An aspartate set among aromatic and aliphatic side chains is the most distinctive residue of this largely helical site on a DUF4145 domain-containing protein from Clostridia. All structures and binding effects described here are computed, and none has been tested experimentally.

Target sequence: MGYRKALEFLVKDYAIFLNQEDEDKIKNASLSSCINNYIDNIKIRHLSLASTWLGNDETHYIKKYQDYTIDDIITFIDATVSFIDSDLAAIKAEKLISSRQNK

Starting 78-residue minibinder: MKKKKEKKKRMIDFASFLKKQFKGSDEISSFLSSVIDYLDDNDDEDSFIDYATSQSSDEASAIVSMFVALFRIIYLAQ

Structure prediction before any mutation:
């Protein structure tokens, strides 16, 4: 199942957006390392880590997180995406506010 | 500048990669094929979000949401 791979692309591109000078480091990092080192928003960090752990467990022959299902992975991914979208909107709003204050 | 070609290629490469990962899902594969065709045929990036959202289904919804967020990151924020 490819949810973990899809999440990796999204989270790394988001991390690069936040830390453009570190693009090469982020591209070469593990997903967990990228999240822990480059994503400061605690809700995005926790949701993306949980999604990563559940996504990895789904590809193993022996599951480590037996109380969680594919529906939980989808739920965590949807929440991760929603918070990322909200953060992007907030950054846009911050730029608007800053432009008025500097006038 | 070639940034527009780079952005489109990045989205198409991601969609093609995911088609391999989701071979078992007709709905996800259909969405990914539709995205690739849309990006190949269109230079109008502004309509992509409306298009991708219109292709959403219960099974594909998480993938659609990720593509919309990725589009925003690549096209609108960078």
């Amino acid at each position: 199942m490819g949810y973990r791979k899809a999440l990796e692309f999204l989270v790394k591109d988001y991390a690069i957006f936040l830390n453009q000078e570190d693009e090469d480091k982020i591209k070469n990092a593990s997903l967990s390392s990228c999240i822990n080192n480059y994503i400061d928003n605690i809700k995005i960090r926790h949701l993306s880590l949980a999604s990563t752990w559940l996504g990895n467990d789904e590809t193993h022959y022996i599951k480590k997180y037996q109380d969680y299902t594919i529906d939980d992975i989808i739920t965590f991914i949807d929440a991760t995406v929603s918070f990322i979208d909200s953060d992007l909107a907030a950054i846009k709003a911050e730029k608007l506010i800053s432009s008025r204050q500097n006038k | 500048m070639k940034k527009k070609k780079e952005k489109k290629k990045r989205m198409i490469d991601f969609a093609s990669f995911l088609k391999k990962q989701f071979k078992g899902s007709d709905e996800i594969s259909s969405f990914l094929s539709s995205v690739i065709d849309y990006l190949d045929d269109n230079d109008d990036e502004d309509s992509f979000i409306d298009y991708a959202t219109s292709q959403s289904s219960d099974e594909a919804s998480a993938i659609v949401s990720m593509f919309v967020a990725l589009f925003r990151i690549i096209y609108l924020a960078q």

The binder meets the target with its first and fourth helices, and its Arg10 forms a salt bridge with that aspartate, Asp13. Each trial modifies the current lead, initially this starting design.

## Trial 1: Positions 62 and 70

Ala62→Leu enlarges a binder residue resting on target Tyr3 and Ile74, while Leu70→Met replaces one against target Asp13. The variant's predicted affinity rises above that of the starting design, and both substitutions are kept. Leu62 touches target Tyr3, Ile77 and Asp78, and Met70 spans target Phe9, Leu10 and Asp13. Either longer side chain may help by covering more nonpolar surface.

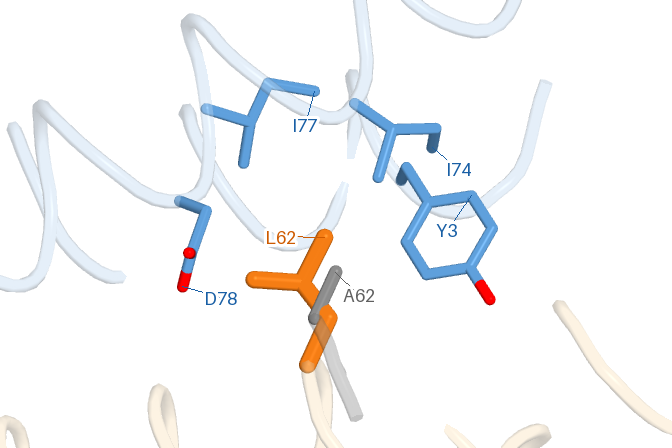
Ala62→Leu, with the old side chain gray, the new one orange, and target Tyr3, Ile74, Ile77 and Asp78 blue. These views use one predicted model apiece and draw its polar contacts as dashes; only those that persist from model to model count as bonds in the text.

## Trial 2: Positions 62, 66, 68 and 78

Leu62→His and Met66→Gln alter residues covering target Tyr3, Ala6, Leu7 and their neighbors. Val68→Lys and Gln78→Met alter residues grazing target Asp85 and Phe17. Relative to the current lead, the set is predicted to be highly detrimental to binding. No reliable bound arrangement emerges, perhaps because polar groups at 62 and 66 suit this hydrophobic patch poorly.

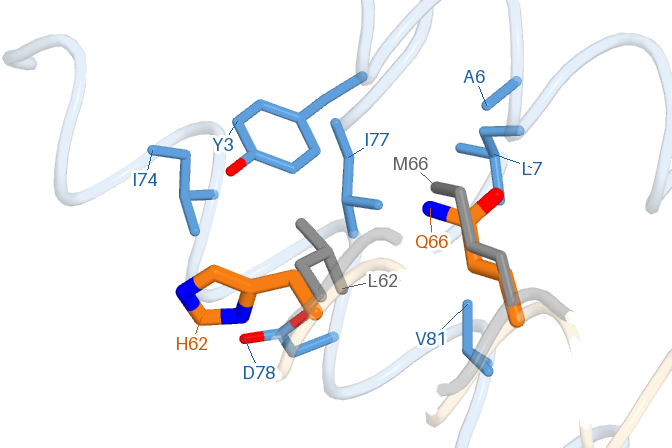
Met66→Gln and Leu62→His with target Tyr3, Ala6, Leu7, Ile77 and Val81.

## Trial 3: Positions 28, 62, 66 and 70

Ile28→Leu and Leu62→Val lie by target Tyr3, Met66→Leu by target Ala6, Leu7 and Val81, and Met70→Phe by target Phe9, Leu10 and Asp13. If all four are introduced, binding is expected to weaken sharply. The binder cannot be placed with confidence. Every substitution remains hydrophobic, which suggests that shape matters too.

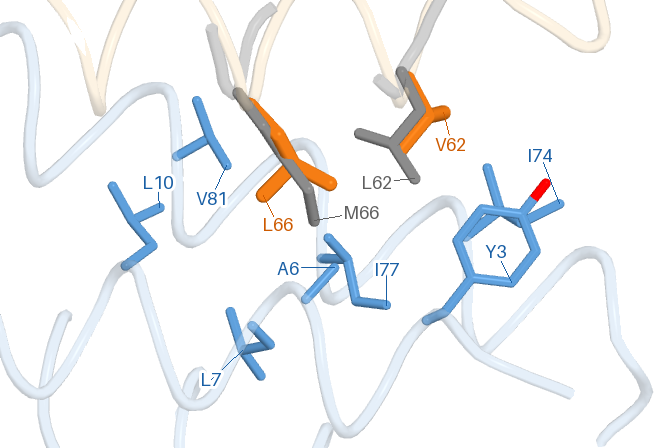
Met66→Leu and Leu62→Val with target Tyr3, Ala6, Leu7, Leu10 and Val81.

## Trial 4: Positions 17 and 62

Binder Phe17→Tyr adds a hydroxyl to a ring on target Lys5 and Phe9, and Leu62→Tyr replaces the leucine on target Tyr3, Ile77 and Asp78. The variant is modeled to bind far less strongly than the current lead. Its placement is uncertain, though crowding at 62 is a possible cause.

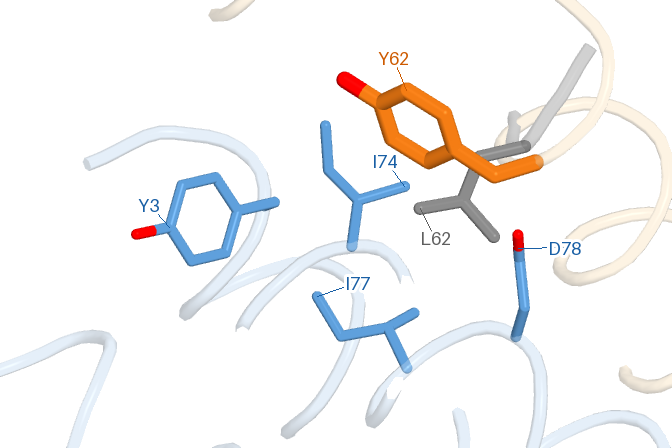
Leu62→Tyr beside target Tyr3, Ile74, Ile77 and Asp78.

## Trial 5: Positions 14, 65, 73 and 74

Phe14→Ile changes a contact with target Phe9, and Ile73→Leu one with target Asp13, Tyr14 and Leu88. Ser65→Lys and Ile74→Gly replace binder residues that only brush target Val81 and Asp13, respectively. Predicted affinity climbs above that of the current lead, and all four carry forward.

Lys65 forms a salt bridge with target Asp78, hydrogen-bonds to target Ser82 and lies along target Val81, using both its charged tip and its hydrocarbon stem. Leu73 additionally reaches target Phe17, while Gly74 makes no lasting contact. The lysine is a plausible contributor, but its effect is not isolated.

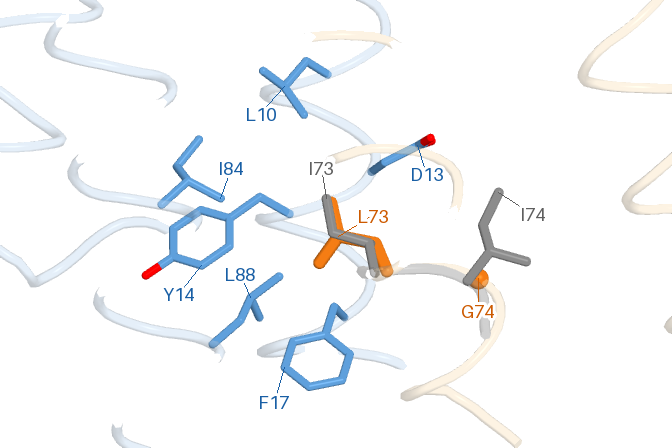
Ile73→Leu and Ile74→Gly with target Asp13, Tyr14, Phe17 and Leu88.

## Trial 6: Positions 63 and 69

Ile63→Lys replaces a residue against target Tyr3, and Ala69→Pro one skimming target Leu10, Val81 and Asp85. The pair is predicted to be very harmful to binding, and gives no dependable complex. Proline lacks the backbone hydrogen-bond donor a helix needs, so it may distort the fourth helix, although the new charge could also hurt.

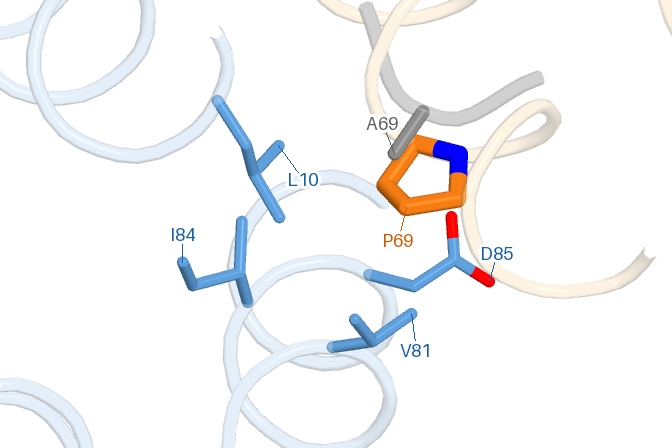
Ala69→Pro near target Leu10, Val81, Ile84 and Asp85.

## Trial 7: Positions 76 and 77

Leu76→Ala trims a side chain on target Phe17 and Leu88, and Ala77→His enlarges one grazing target Phe17 and Gln20. With both introduced, binding is expected to weaken. His77 hydrogen-bonds to target Gln20, but Ala76 loses target Leu88. A peripheral hydrogen bond probably cannot repay the lost hydrophobic packing.

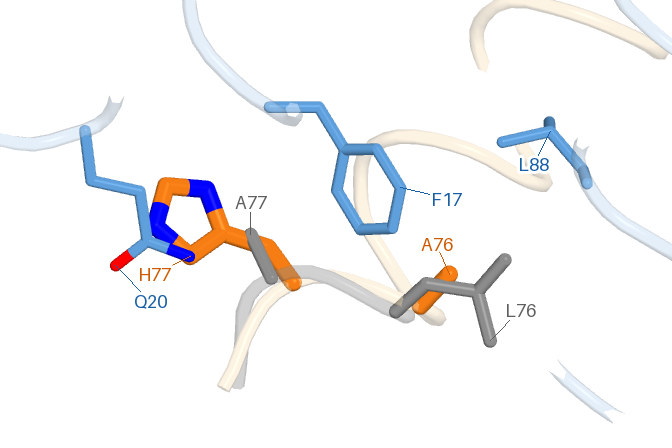
Leu76→Ala and Ala77→His with target Phe17, Gln20 and Leu88.

## Trial 8: Positions 10 and 17

Arg10→Met removes the salt-bridge partner of target Asp13, and binder Phe17→Arg replaces the ring on target Lys5 and Phe9. The variant is computed to bind less strongly than the current lead. Arg17 takes over the salt bridge, but Met10 makes no stable contact and binder Ile14 leaves target Phe9. Relocating the charge seems to disturb nearby packing.

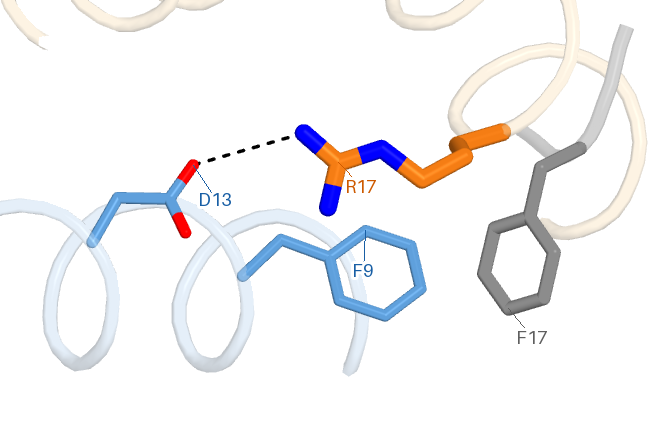
Phe17→Arg with target Phe9 and Asp13, the old binder overlaid on the new pose.

## Trial 9: Positions 70 and 73

Met70→Lys changes the residue on target Phe9 and Leu10, and Leu73→Ile the one on target Asp13, Tyr14, Phe17 and Leu88. Predicted affinity sinks far below that of the current lead. Ile73 keeps the same partners, so suspicion falls on Lys70. It trades nonpolar packing for a salt bridge to target Asp13, while binder Arg10 loses its own.

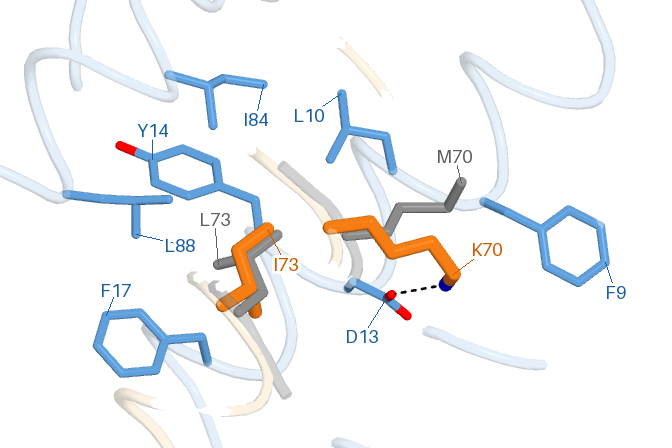
Leu73→Ile and Met70→Lys with target Phe9, Leu10, Asp13, Tyr14 and Phe17.

## Trial 10: Positions 10, 22, 65 and 70

Arg10→Tyr and Lys65→Ser replace the partners of target Asp13 and Asp78. Phe22→Met changes the ring on target Gly2 and Tyr3, and Met70→Lys again alters the contact with target Phe9 and Leu10. Together they are predicted to be severely detrimental to binding. No trustworthy pose results, possibly because charge pairing and packing are disrupted at once.

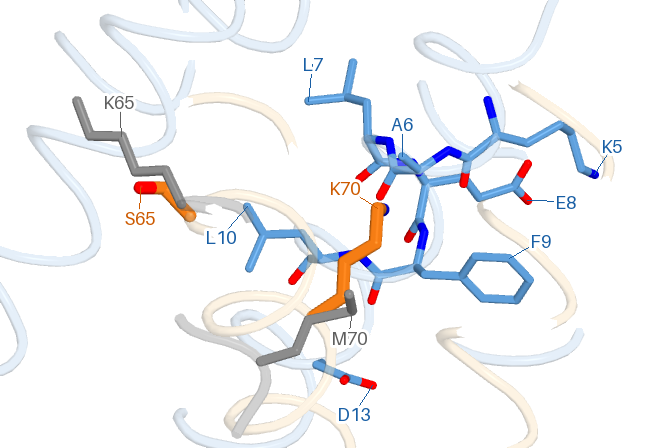
Lys65→Ser and Met70→Lys with target Phe9, Leu10 and Asp13, the variant overlaid on the earlier design's pose.

## Trial 11: Positions 17, 59, 73 and 76

Binder Phe17→Trp lies by target Lys5 and Phe9, and Glu59→Ile at the fringe of target Tyr3. Leu73→Tyr and Leu76→Arg replace leucines sharing target Phe17 and Leu88. If these are introduced, modeled binding weakens greatly. The contacts are unresolved, but added bulk and charge may fit the leucines' patch poorly.

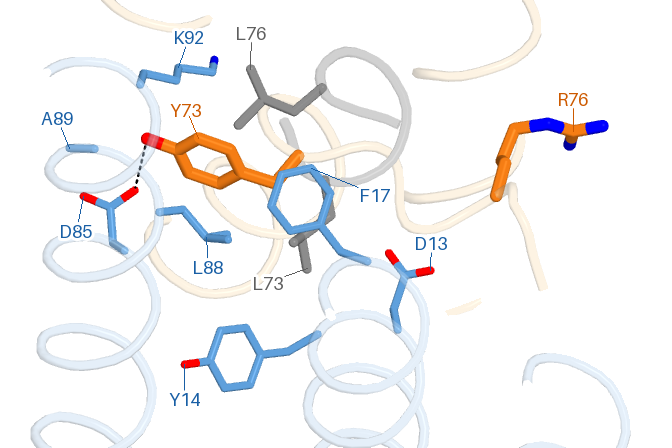
Leu73→Tyr and Leu76→Arg with target Tyr14, Phe17, Leu88 and Lys92.

## Trial 12: Positions 14 and 28

Ile14→Val shortens a side chain on target Phe9, and Ile28→Leu reshapes one just reaching target Tyr3. The variant is predicted to bind less tightly than the current lead. The contacts are unchanged and do not explain the loss.

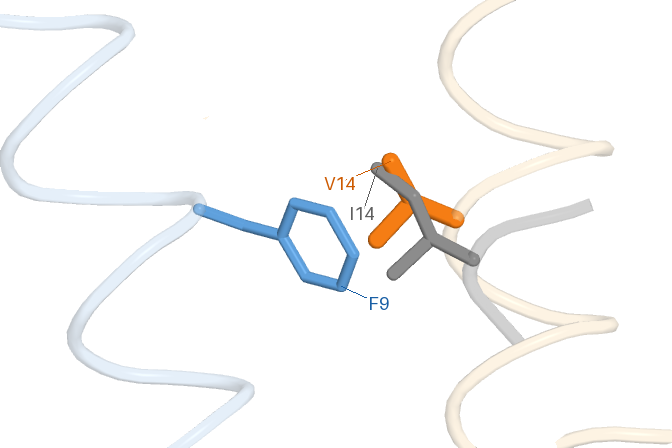
Ile14→Val beside target Phe9.

## Trial 13: Positions 14, 63, 73 and 76

Ile14→Thr and Ile63→Val shrink residues on target Phe9 and Tyr3, while Leu73→Gly and Leu76→Tyr replace the pair on target Phe17 and Leu88. Computed affinity falls below that of the current lead. Tyr76 adds target Lys92, but Gly73 gives up nearly all the leucine's packing, and binder Arg10 approaches the like-charged target Lys27. The gap at 73 is a likely cost.

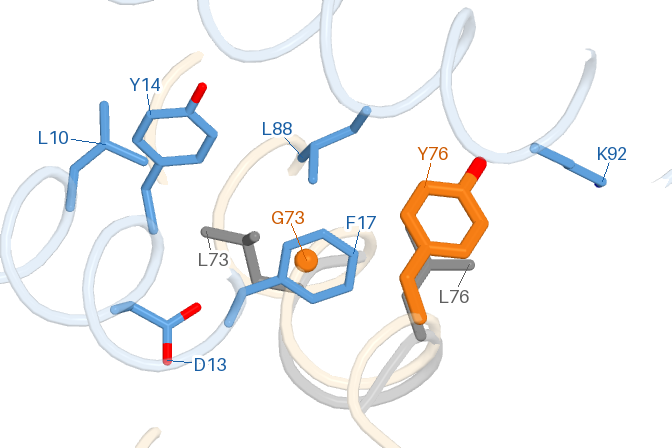
Leu76→Tyr and Leu73→Gly with target Asp13, Tyr14, Phe17, Leu88 and Lys92.

## Trial 14: Positions 18 and 69

Leu18→Ala cuts back a residue on target Lys5, Ala6 and Phe9, and Ala69→Leu extends one skimming target Leu10, Val81 and Asp85. The combination is predicted to be strongly unfavorable for binding. Leu69 gains packing, but Ala18 disengages and binder Lys65 loses its hydrogen bond. A cavity at 18, wedging at 69, or both could be responsible.

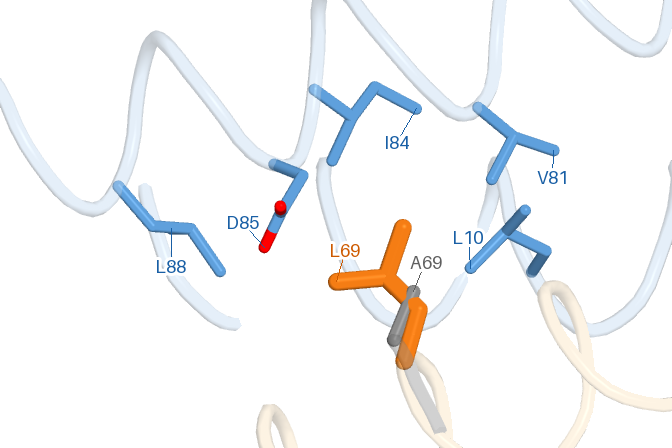
Ala69→Leu with target Leu10, Val81, Ile84, Asp85 and Leu88.

## Trial 15: Positions 22 and 77

Phe22→Tyr modifies the ring on target Gly2 and Tyr3, and Ala77→Lys lengthens the residue near target Phe17 and Gln20. With both in place, binding is expected to weaken markedly. Tyr22 hydrogen-bonds to the backbone of target Gly2 and Tyr3, and Lys77 makes a backbone hydrogen bond with target Lys95. However, binder Leu62 loses target Ile74 and binder Met66 loses target Leu7, so the new bonds may come at the expense of packing.

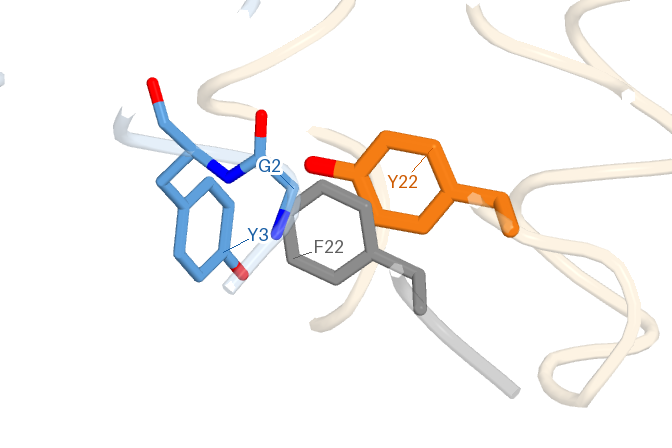
Phe22→Tyr beside target Gly2 and Tyr3.

## Trial 16: Positions 21 and 73

Gln21→Asn shortens a residue on target Gly2, and Leu73→Val one on target Asp13, Tyr14, Phe17 and Leu88. The variant is modeled to bind about as strongly as the current lead, which stays in place. Both residues keep their partners, suggesting that modest shortening is tolerated here.

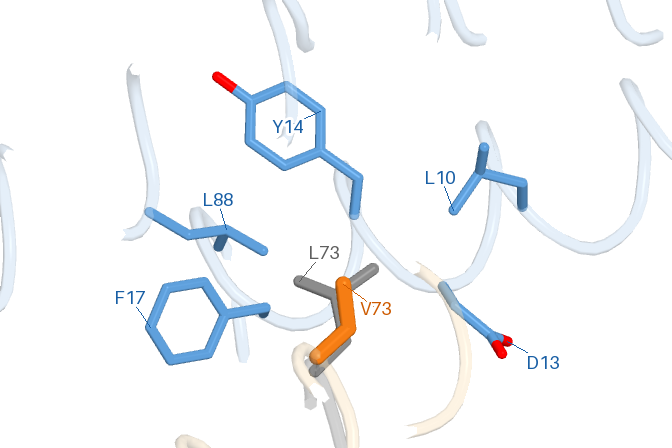
Leu73→Val with target Asp13, Tyr14, Phe17 and Leu88.

## Trial 17: Positions 21 and 73 again

Gln21→Glu adds a charge by target Gly2, and Leu73→Ile reshapes the contact with target Asp13, Tyr14, Phe17 and Leu88. Predicted affinity rises above that of the current lead, and both are kept. Their partners are unchanged, but binder Ala69 and Ala77 now settle against target Leu10 and Phe17, respectively. Closer seating of the helix may help, as might attraction between Glu21 and target Lys5, though no salt bridge appears.

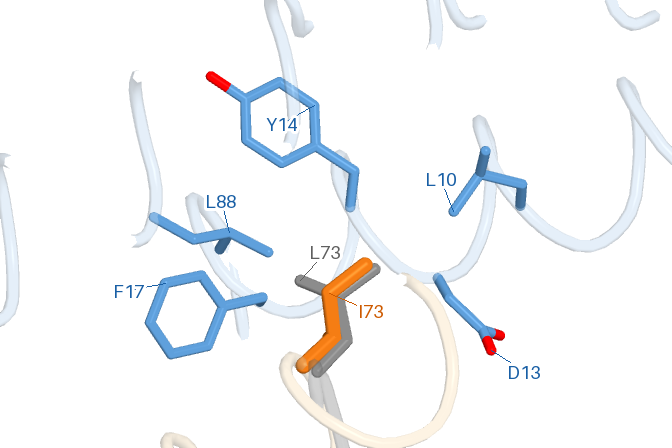
Leu73→Ile with target Leu10, Asp13, Tyr14, Phe17 and Leu88.

## Trial 18: Positions 10 and 71

Arg10→Trp replaces the partner of target Asp13, and Phe71→His a residue with no consistent target contact. The pair is predicted to be roughly neutral for binding and is not adopted. Trp10 lies against target Asp13 while binder Lys7 supplies the salt bridge, which may compensate.

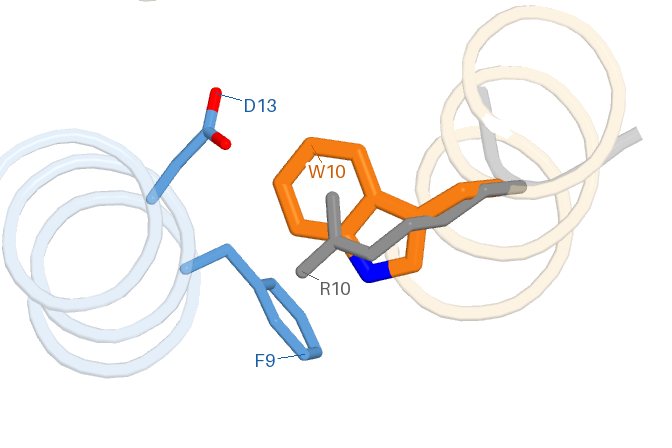
Arg10→Trp beside target Phe9 and Asp13.

## What the target favors

The best design comes from trial 17 and is predicted to bind far better than the start, with a confidently modeled interface. It carries Phe14→Ile, Gln21→Glu, Ala62→Leu, Ser65→Lys, Leu70→Met and Ile74→Gly, with position 73 back at isoleucine.

Final sequence: MKKKKEKKKRMIDIASFLKKEFKGSDEISSFLSSVIDYLDDNDDEDSFIDYATSQSSDEASLIVKMFVAMFRIGYLAQ

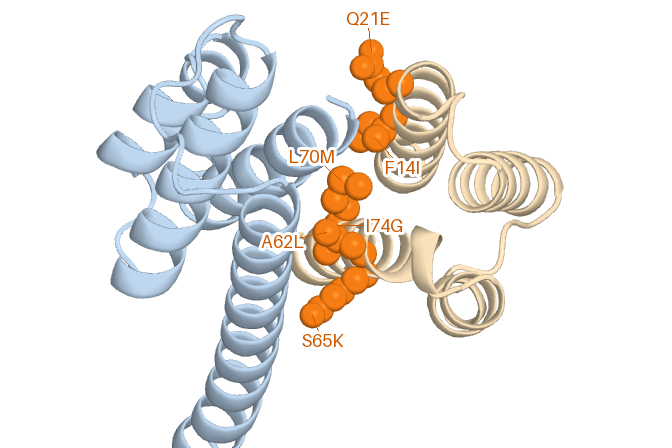
The final complex, with the target pale blue, the binder pale orange and side chains that differ from the start as orange spheres.

The predictions favor a well-fitted hydrophobic stripe on the binder's fourth helix. Leu62 and Ile63 cover target Tyr3, flexible Met66 and Met70 flank target Leu10, and Ile73 and Leu76 meet target Phe17 and Leu88. Position 73 also accepts leucine or valine. On the first helix, nonpolar Ile14, Phe17 and Leu18 surround target Phe9, while Phe22 covers target Gly2 and Tyr3.

Around this core, the models favor positive partners for the target's Asp13, Asp78 and Asp85, supplied by binder Arg10, Lys65 and Arg72, although Arg10 appears replaceable. Because substitutions always came in groups, the warnings about single positions are inferences. The predictions argue against polar groups in the stripe, proline within the helix, drastic trimming at 18, 73 or 76, enlarging the alanines at 69 and 77, and gaining hydrogen bonds at the cost of hydrophobic packing.